The binder, an antibody Fv, covered a surface of helix, strand and loop on a DUF3253 domain-containing protein from Acidobacteriaceae, where charged side chains lay among small nonpolar patches. All structures and binding effects described here were calculated, and none was measured.

Target sequence: MKREESTIRATILHLLKQRGEGKTICPSEVARAIAGDTRSDWEPWMEPIRNVAAGMADEGRLQITQRGHPVNAATAKGPIRLRLP

Starting Fv: VH: EVQLQESGPSLVKPSQTLSLTCSVTGDSVSEFLFSWIRKFPGNKLEYMGYILELGITKYHPSLKSRISITRDTSKNQYYLQLNSVTTEDTATYYCARGNPEYWGQGTSVTVSS VL: DIVLTQSPATLSVTPGDSVSLSCRASQSINDLLHWYQQKSHESPRLLIKYASTRMSGIPSRFSGSGSGTDFTLSINSVETEDFGMYFCQQNRQRPLTFGGGTKLEIK

Co-folded model of the target and the binder:
């Protein structure tokens, strides 16, 4: 759990740095970066990634967005994107 | 538990640069979002800007020509520089982390001749 | 900029009273609204995040509600340690902004 969370946080920040300031990534990009491109390997990572991202947003380290706007991950419905604050 | 402490001058003359330090204990200055917030006389709060884990800074638009937020990870400190101050910059200055959830005690700065 | 308007500016109450503090946003901020308490000679303390989520260690007499533009902080049965300033803050859009505050004071 702690090792998974640390891996997820590091991967999120790494991808956002590569993508550039003001750009977004989706949770499935994070999952693929961790587990590779095979769906059965990366798909189980989706819920842990959303949970870690929500925690990072609670700490002000990340924004969860929909349609270019920050949202509350706990109440948001539908696809989300991740962005630096 | 994380703790933040501001330090710096309590009196600055107009046109000078205000320089403040936030000393952070309990967590790394490089692993979270750290901000500066000030409270003017009359209880108005202004979110001045922040520095992210990756070192990227964002500033309030009204301040961006005069403000700089930097950090020193070896000292676990981050800094505010505010250039060309006027009496309107008189305020209590807080360093803070997160939403912010954690606040320093605040330091009172008067800008006066 | 998103303007947050808090009302009333001052609430004078007796311990044991229940009160509601209002924060209105100039445009929708969904639920990205936080409430802070600041007592005299202290730094602000985060009470409620995301309009309604109470922070750990905050007494259950504090609750928040609202979404969009209208938000309420409620205190059931005010205690003597509750007197001080209350601020709302939005995290929807830069620049991040605070309301002007409500002073809760003893009658």
């Amino acid at each position: 759990m702690k090792r998974e969370e640390s891996t997820i946080r590091a991967t999120i920040l790494h991808l956002l740095k590569q993508r550039g300031e003001g750009k977004t990534i989706c949770p499935s990009e994070v999952a693929r970066a961790i587990a590779g491109d095979t769906r059965s390997d990366w798909e189980p990572w989706m819920e842990p990634i959303r949970n870690v991202a929500a925690g990072m947003a609670d700490e002000g380290r990340l924004q969860i967005t929909q349609r270019g706007h920050p949202v509350n991950a706990a109440t948001a419905k539908g696809p989300i994107r991740l962005r630096l604050p | 538990e994380v703790q933040l402490q501001e330090s710096g001058p309590s009196l600055v003359k107009p046109s000078q640069t205000l320089s403040l330090t936030c000393s952070v204990t309990g967590d790394s200055v490089s692993e979270f979002l750290f901000s500066w917030i000030r409270k003017f006389p009359g209880n108005k709060l202004e979110y001045m800007g922040y520095i992210l884990e990756l070192g990227i800074t964002k500033y309030h638009p009204s301040l961006k020509s005069r403000i700089s937020i930097t950090r020193d990870t070896s000292k676990n400190q981050y800094y505010l520089q505010l250039n060309s101050v006027t009496t309107e910059d008189t305020a209590t200055y807080y360093c803070a982390r997160g939403n912010p959830e954690y606040w320093g005690q605040g330091t009172s700065v008067t800008v006066s001749s | 900029d998103i303007v947050l308007t808090q009302s009333p500016a001052t609430l004078s109450v007796t311990p044991g009273d229940s009160v509601s503090l209002s924060c209105r946003a100039s445009q929708s901020i969904n639920d990205l609204l936080h409430w802070y308490q600041q007592k005299s000679h202290e730094s602000p303390r985060l009470l409620i995040k995301y309009a309604s989520t109470r922070m750990s260690g905050i007494p259950s007499r504090f609750s928040g509600s609202g979404s969009g533009t209208d938000f309420t902080l409620s205190i059931n049965s005010v205690e003597t340690e509750d007197f001080g300033m209350y601020f709302c803050q939005q995290n929807r859009q830069r620049p991040l902004t605070f309301g002007g505050g409500t002073k809760l004071e003893i009658k």

H: and L: mark the binder's heavy and light chains, and unprefixed residues belong to the target. Numbering is sequential along each chain. Each design was made from, and compared with, the best so far, called the baseline.

## Design 1

H:Leu33→Thr/H:Gly98→Arg changed a CDR-H1 leucine resting on Gly60 and Pro85 and a CDR-H3 glycine that grazed Glu59 and Gly60. Predicted binding was greatly reduced, and no reliable binding mode emerged. Threonine may have covered the proline poorly, or arginine may have lacked room.

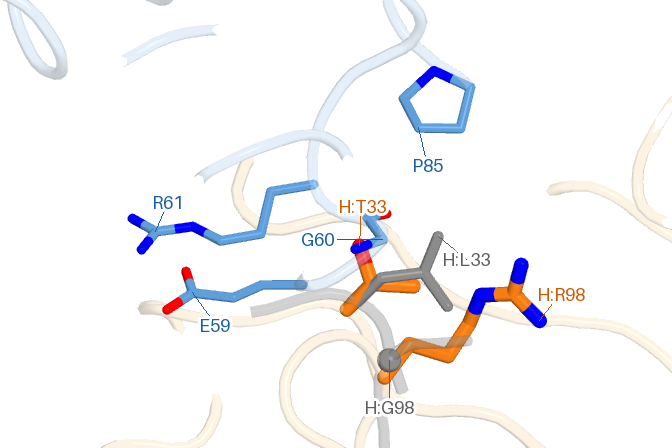
H:Leu33→Thr/H:Gly98→Arg overlaid on the baseline pose near Glu59, Gly60 and Pro85, with old side chains gray, new ones orange and target residues blue. Dashes in these pictures mark polar contacts in a single prediction; some don't hold up in repeat predictions, and the text doesn't count them.

## Design 2

H:Glu53→Ile/L:Lys49→His replaced two charged residues. The CDR-H2 glutamate had touched Leu13 and formed a salt bridge with Arg61, while the framework lysine had paired with Asp58. The design underperformed badly in silico and could not be placed with confidence. Losing one or both salt bridges was the likely cause.

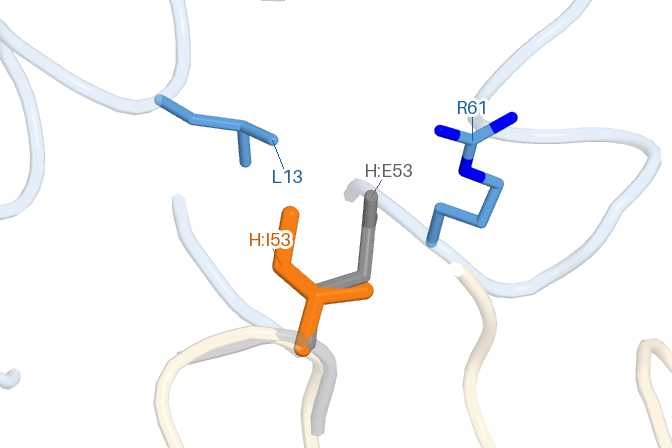
H:Glu53→Ile overlaid on the baseline pose beside Leu13 and Arg61.

## Design 3

H:Gly98→Arg/L:Tyr50→Phe altered the glycine beside Glu59 and Gly60 and a CDR-L2 tyrosine lying against Asn72. A large predicted loss followed, with no dependable pose. The arginine shared with design 1 suggested crowding, although the missing tyrosine hydroxyl could also have mattered.

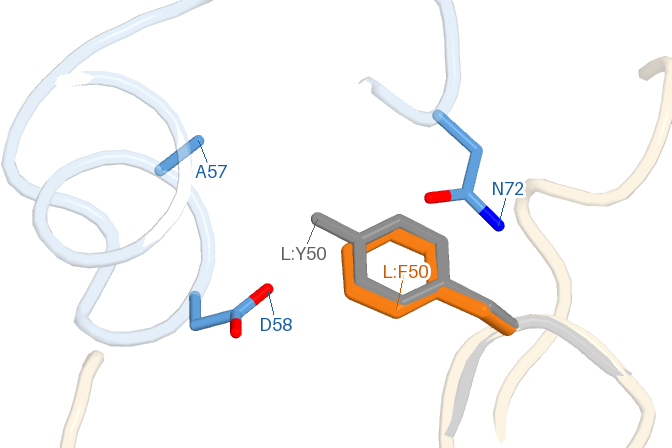
L:Tyr50→Phe overlaid on the baseline pose near Ala57, Asp58 and Asn72.

## Design 4

H:Leu52→Arg exchanged a single CDR-H2 residue that contacted Pro85. This substitution was expected to hurt severely, and the binding geometry became uncertain. A long, charged side chain probably suited the nonpolar proline ring much less well than leucine.

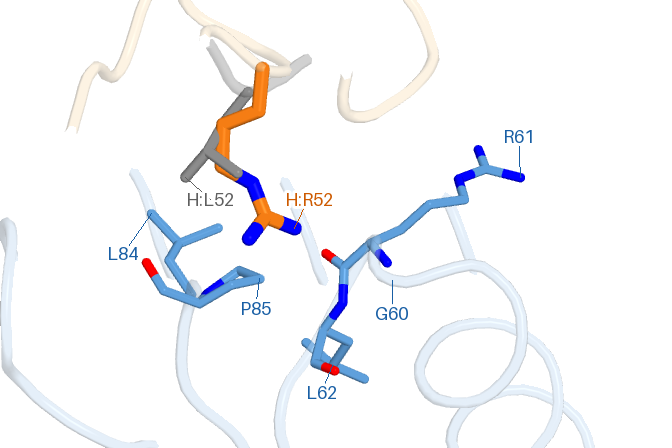
H:Leu52→Arg overlaid on the baseline pose near Arg61, Leu84 and Pro85.

## Design 5

H:Phe32→Tyr/H:Asn99→His changed a CDR-H1 ring lying on Arg61 and a CDR-H3 asparagine hydrogen-bonded to the backbone of Asp58 and Gly60. Predicted binding fell sharply, leaving no trustworthy contacts to inspect. The rigid histidine ring may have fitted that backbone poorly, but its effect could not be separated from the tyrosine's.

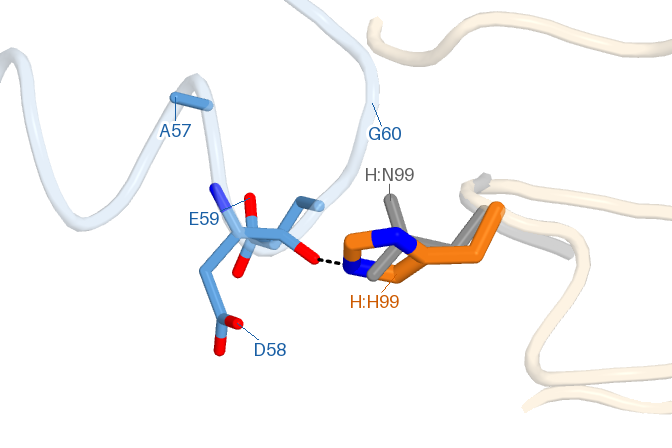
H:Asn99→His near Asp58, Glu59 and Gly60.

## Design 6

L:Pro95→Ile replaced a CDR-L3 proline that had no persistent contact with the target. Predicted binding improved, and this design became the baseline.

The isoleucine made no lasting contact either, but elsewhere H:Leu54 met His14, L:Leu32 met Asn72, and L:Arg92 gained a backbone hydrogen bond to Gln63. Because proline restricts the backbone, its replacement may have let the loop settle more favorably.

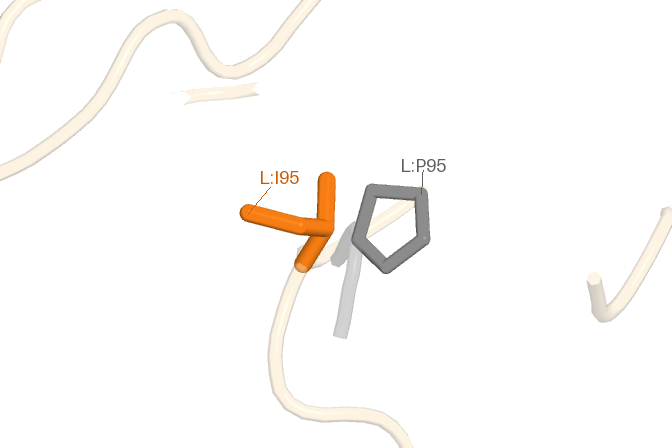
L:Pro95→Ile, with the previous binder overlaid on the new pose and no target residue near enough to draw.

## Design 7

H:Glu53→Gln put a neutral amide in place of the carboxylate on the residue that touched Leu13 and paired with Arg61. The predicted loss was large, and no convincing pose remained. Since glutamine nearly matches glutamate in size, this single substitution pointed to the negative charge as the important feature.

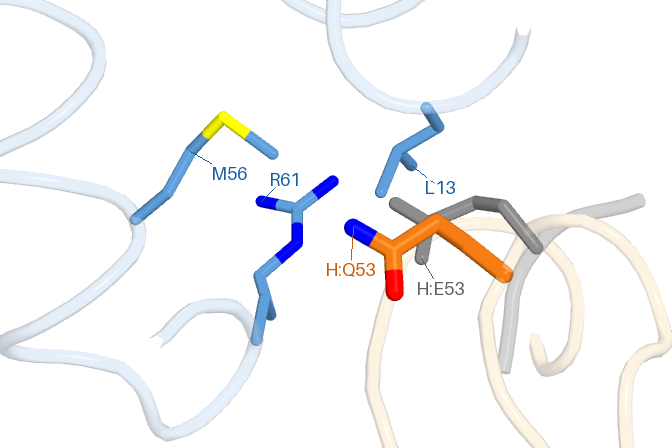
H:Glu53→Gln overlaid on the baseline pose near Leu13, Met56 and Arg61.

## Design 8

H:Tyr50→Asp/L:Tyr50→Arg exchanged two tyrosines. The first, in CDR-H2, had pressed against Pro85 and hydrogen-bonded to its backbone, and the second had rested on Asn72. In silico the pair fell far short of the baseline, with no reliable placement. Charged groups were probably poor replacements for aromatic packing at one or both sites.

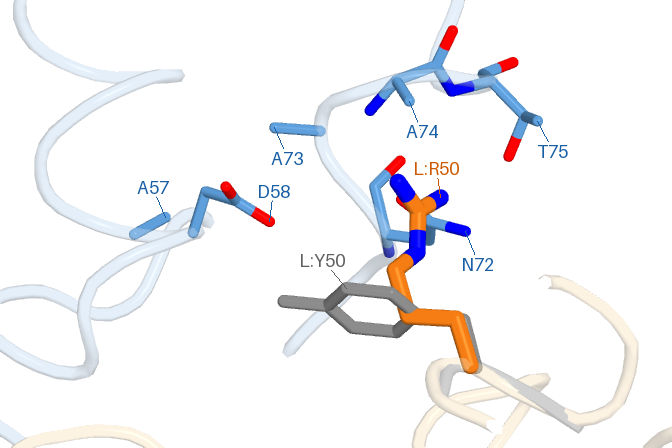
L:Tyr50→Arg overlaid on the baseline pose near Ala57, Asp58 and Asn72.

## Design 9

H:Gly98→His/L:Asn30→Met changed the glycine skirting Glu59 and Gly60 and a CDR-L1 asparagine that brushed Pro70. Predicted binding was strongly reduced.

Histidine packed against Glu59 and methionine against Val71, while L:Arg92 lost its backbone hydrogen bond to Gln63. These contacts did not readily explain so large a loss. Every design that enlarged H:Gly98 fared poorly, suggesting limited space, although each carried a second substitution.

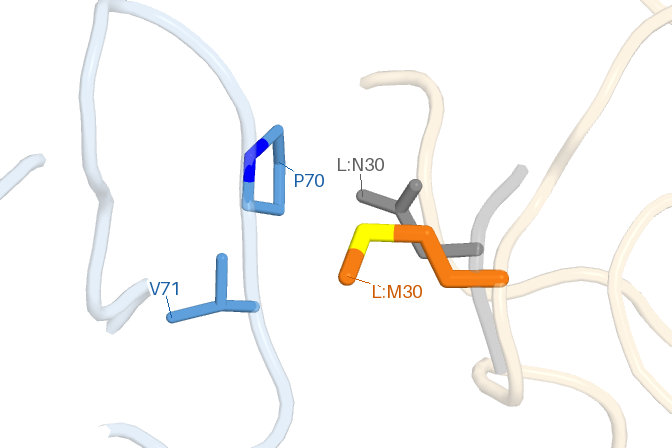
L:Asn30→Met beside Pro70 and Val71.

## Design 10

H:Asn99→Lys/L:Arg92→Tyr altered both CDR3 loops. In the baseline, the asparagine hydrogen-bonded to the Asp58 backbone. The arginine touched Pro70, hydrogen-bonded to His69 and made a backbone hydrogen bond to Gln63. The result was a predicted gain, and both substitutions were carried forward.

Lysine kept the backbone bond and added a salt bridge with Asp58, while tyrosine preserved the arginine's contacts. The new charge pair was a plausible explanation, but neither substitution was tested alone.

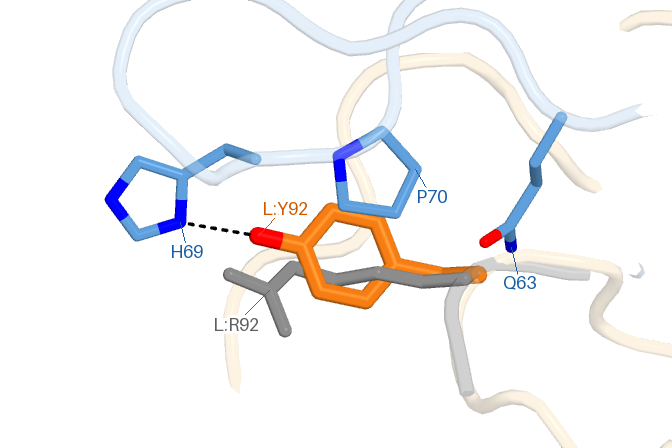
L:Arg92→Tyr beside Gln63, His69 and Pro70.

## Design 11

H:Leu33→Tyr/L:Tyr92→Glu replaced a leucine on Pro85 and the new tyrosine that engaged Gln63, His69 and Pro70. The combination was expected to hurt greatly and gave no credible pose. Tyrosine may have been too bulky beside Pro85, or glutamate may have covered Pro70 poorly.

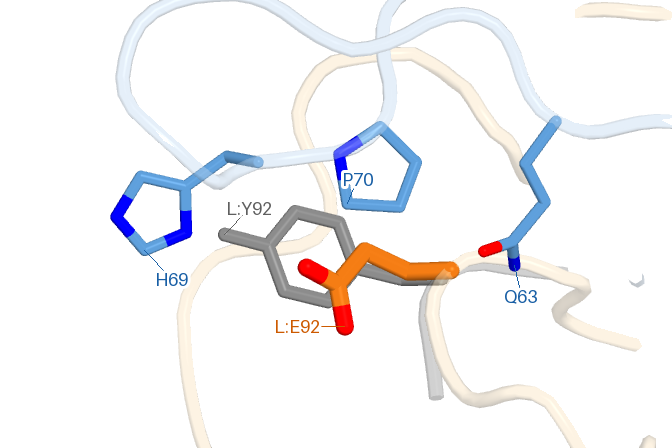
L:Tyr92→Glu near Gln63, His69 and Pro70.

## Design 12

H:Leu54→His/H:Ile56→Asp changed two aliphatic CDR-H2 residues. The leucine had contacted Leu13, His14 and Lys17, with a backbone hydrogen bond to Lys17, and the isoleucine had lain against Lys17 and Leu84. Predicted binding dropped steeply.

Histidine retained only the packing on Lys17, and aspartate made no stable contact. Although H:Lys99 gained packing against Asp58, H:Leu33 left Pro85 and H:Leu52 left Arg61. This patch apparently favored nonpolar cover despite the charge on Lys17, whose hydrocarbon stem can also serve as a packing surface.

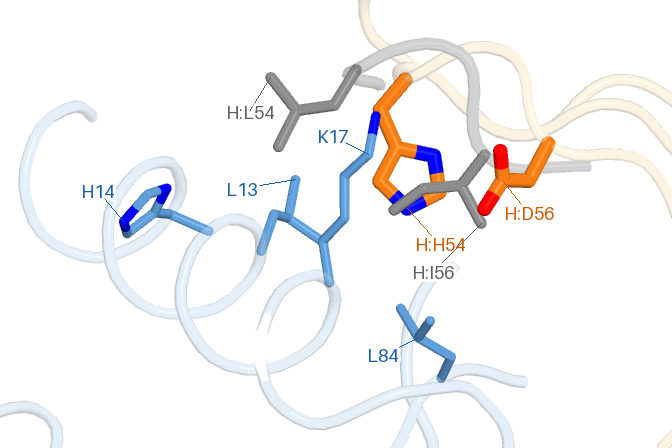
H:Leu54→His/H:Ile56→Asp near Leu13, His14, Lys17 and Leu84.

## Design 13

H:Leu52→Asn/L:Tyr92→Gly replaced the leucine contacting Arg61 and Pro85 and the tyrosine contacting Gln63, His69 and Pro70. This design underperformed by a wide margin in silico.

Neither new residue held a contact, and the binder shifted. H:Leu33 lost Pro85, while H:Leu54 lost His14 and its backbone bond to Lys17. Removing packing from both chains probably loosened the wider interface.

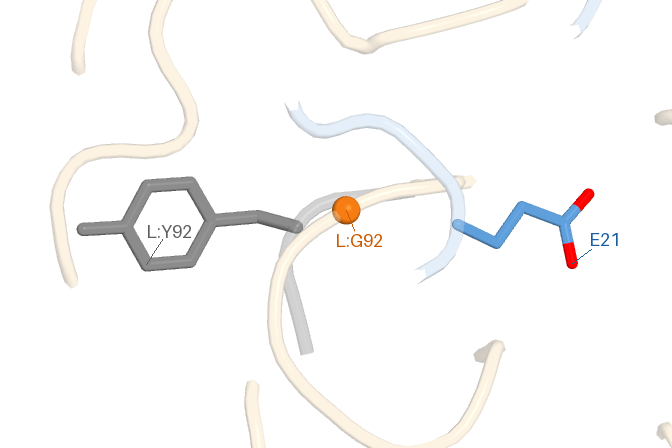
L:Tyr92→Gly with Glu21, the previous binder overlaid on the new pose.

## Design 14

H:Tyr50→Phe/H:Leu52→Met changed the tyrosine that touched Pro85 and hydrogen-bonded to its backbone, along with the leucine against Arg61 and Pro85. The pair outperformed the baseline in silico and replaced it.

Phenylalanine gave up the hydrogen bond but stayed on Pro85, methionine kept both leucine contacts, and H:Phe32 gained contact with Glu59. The hydroxyl thus appeared dispensable in this setting. Flexible, nonpolar methionine may have improved the fit, though the individual contributions were unresolved.

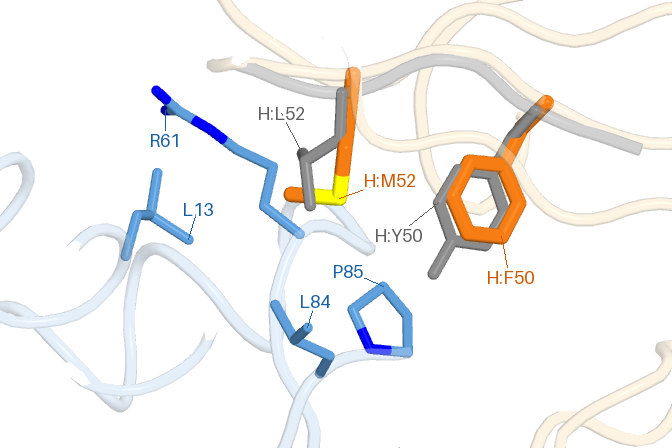
H:Tyr50→Phe/H:Leu52→Met near Arg61, Leu84 and Pro85.

## Design 15

L:Asp31→His/L:Leu32→Val altered neighbors in CDR-L1. The aspartate had touched and hydrogen-bonded to Asn72, and the leucine had spanned Pro70, Val71 and Asn72. Predicted binding was reduced, though less than in the other losses, and the baseline stood.

Histidine made no sustained contact, and the shorter valine reached only Pro70. The backbone bond to Gln63 passed from L:Tyr92 to L:Asn91, and L:Tyr92 gained packing on His69. However, L:Asn30 lost its hydrogen bond to the Pro70 backbone and L:Arg94 its salt bridge with Glu21. Thinner coverage of the target loop probably contributed to the loss.

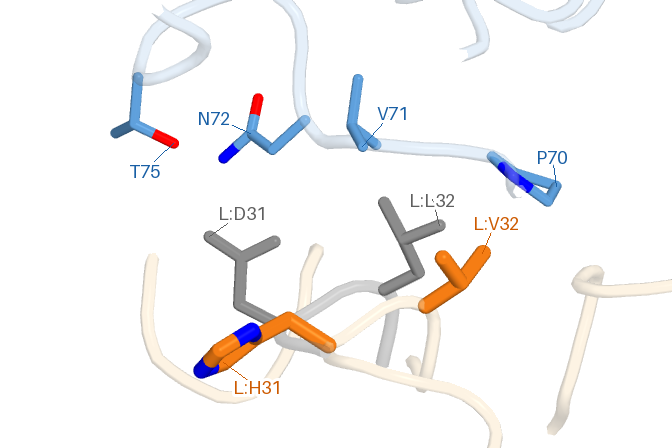
L:Asp31→His/L:Leu32→Val near Pro70, Val71 and Asn72.

## The resulting interface

Design 14 was the best overall, with a confidently modelled interface and a large predicted gain over the start. It carried H:Tyr50→Phe/H:Leu52→Met/H:Asn99→Lys/L:Arg92→Tyr/L:Pro95→Ile.

Final Fv: VH: EVQLQESGPSLVKPSQTLSLTCSVTGDSVSEFLFSWIRKFPGNKLEYMGFIMELGITKYHPSLKSRISITRDTSKNQYYLQLNSVTTEDTATYYCARGKPEYWGQGTSVTVSS VL: DIVLTQSPATLSVTPGDSVSLSCRASQSINDLLHWYQQKSHESPRLLIKYASTRMSGIPSRFSGSGSGTDFTLSINSVETEDFGMYFCQQNYQRILTFGGGTKLEIK

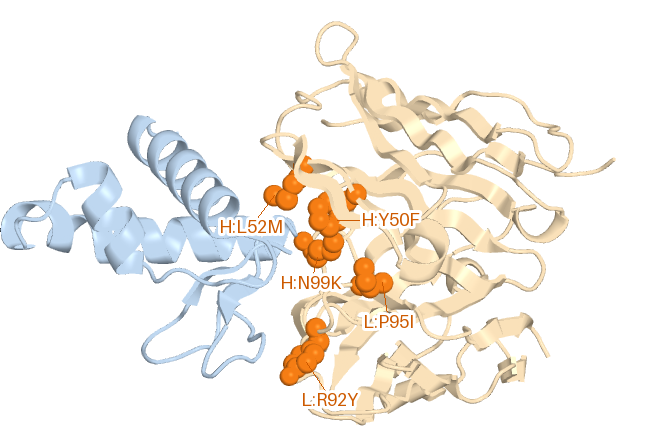
The final complex, with the target pale blue, the binder pale orange and side chains differing from the start as orange spheres.

The predictions favored nonpolar packing flanked by complementary charges. H:Leu33, H:Phe50 and H:Met52 surrounded Pro85, while aliphatic H:Leu54 and H:Ile56 covered Leu13, Lys17 and Leu84. The best-supported charge requirement was acidic H:Glu53 opposite Arg61. Basic H:Lys99 and L:Lys49 paired with Asp58, and H:Lys58 and L:Arg94, neither of them varied, paired with Glu21. Along the loop from His69 to Asn72, the favored arrangement combined hydrogen bonding by L:Asp31 with sizeable packing residues at L:Leu32, L:Tyr50 and L:Tyr92. Isoleucine was preferred to proline at L:95, apparently through an indirect effect.

The predictions argued most directly against neutralizing H:Glu53 or placing arginine at H:52. Paired substitutions also cautioned, less conclusively, against enlarging H:Gly98, making the nonpolar CDR-H2 contacts polar, or shortening the side chains over Pro70.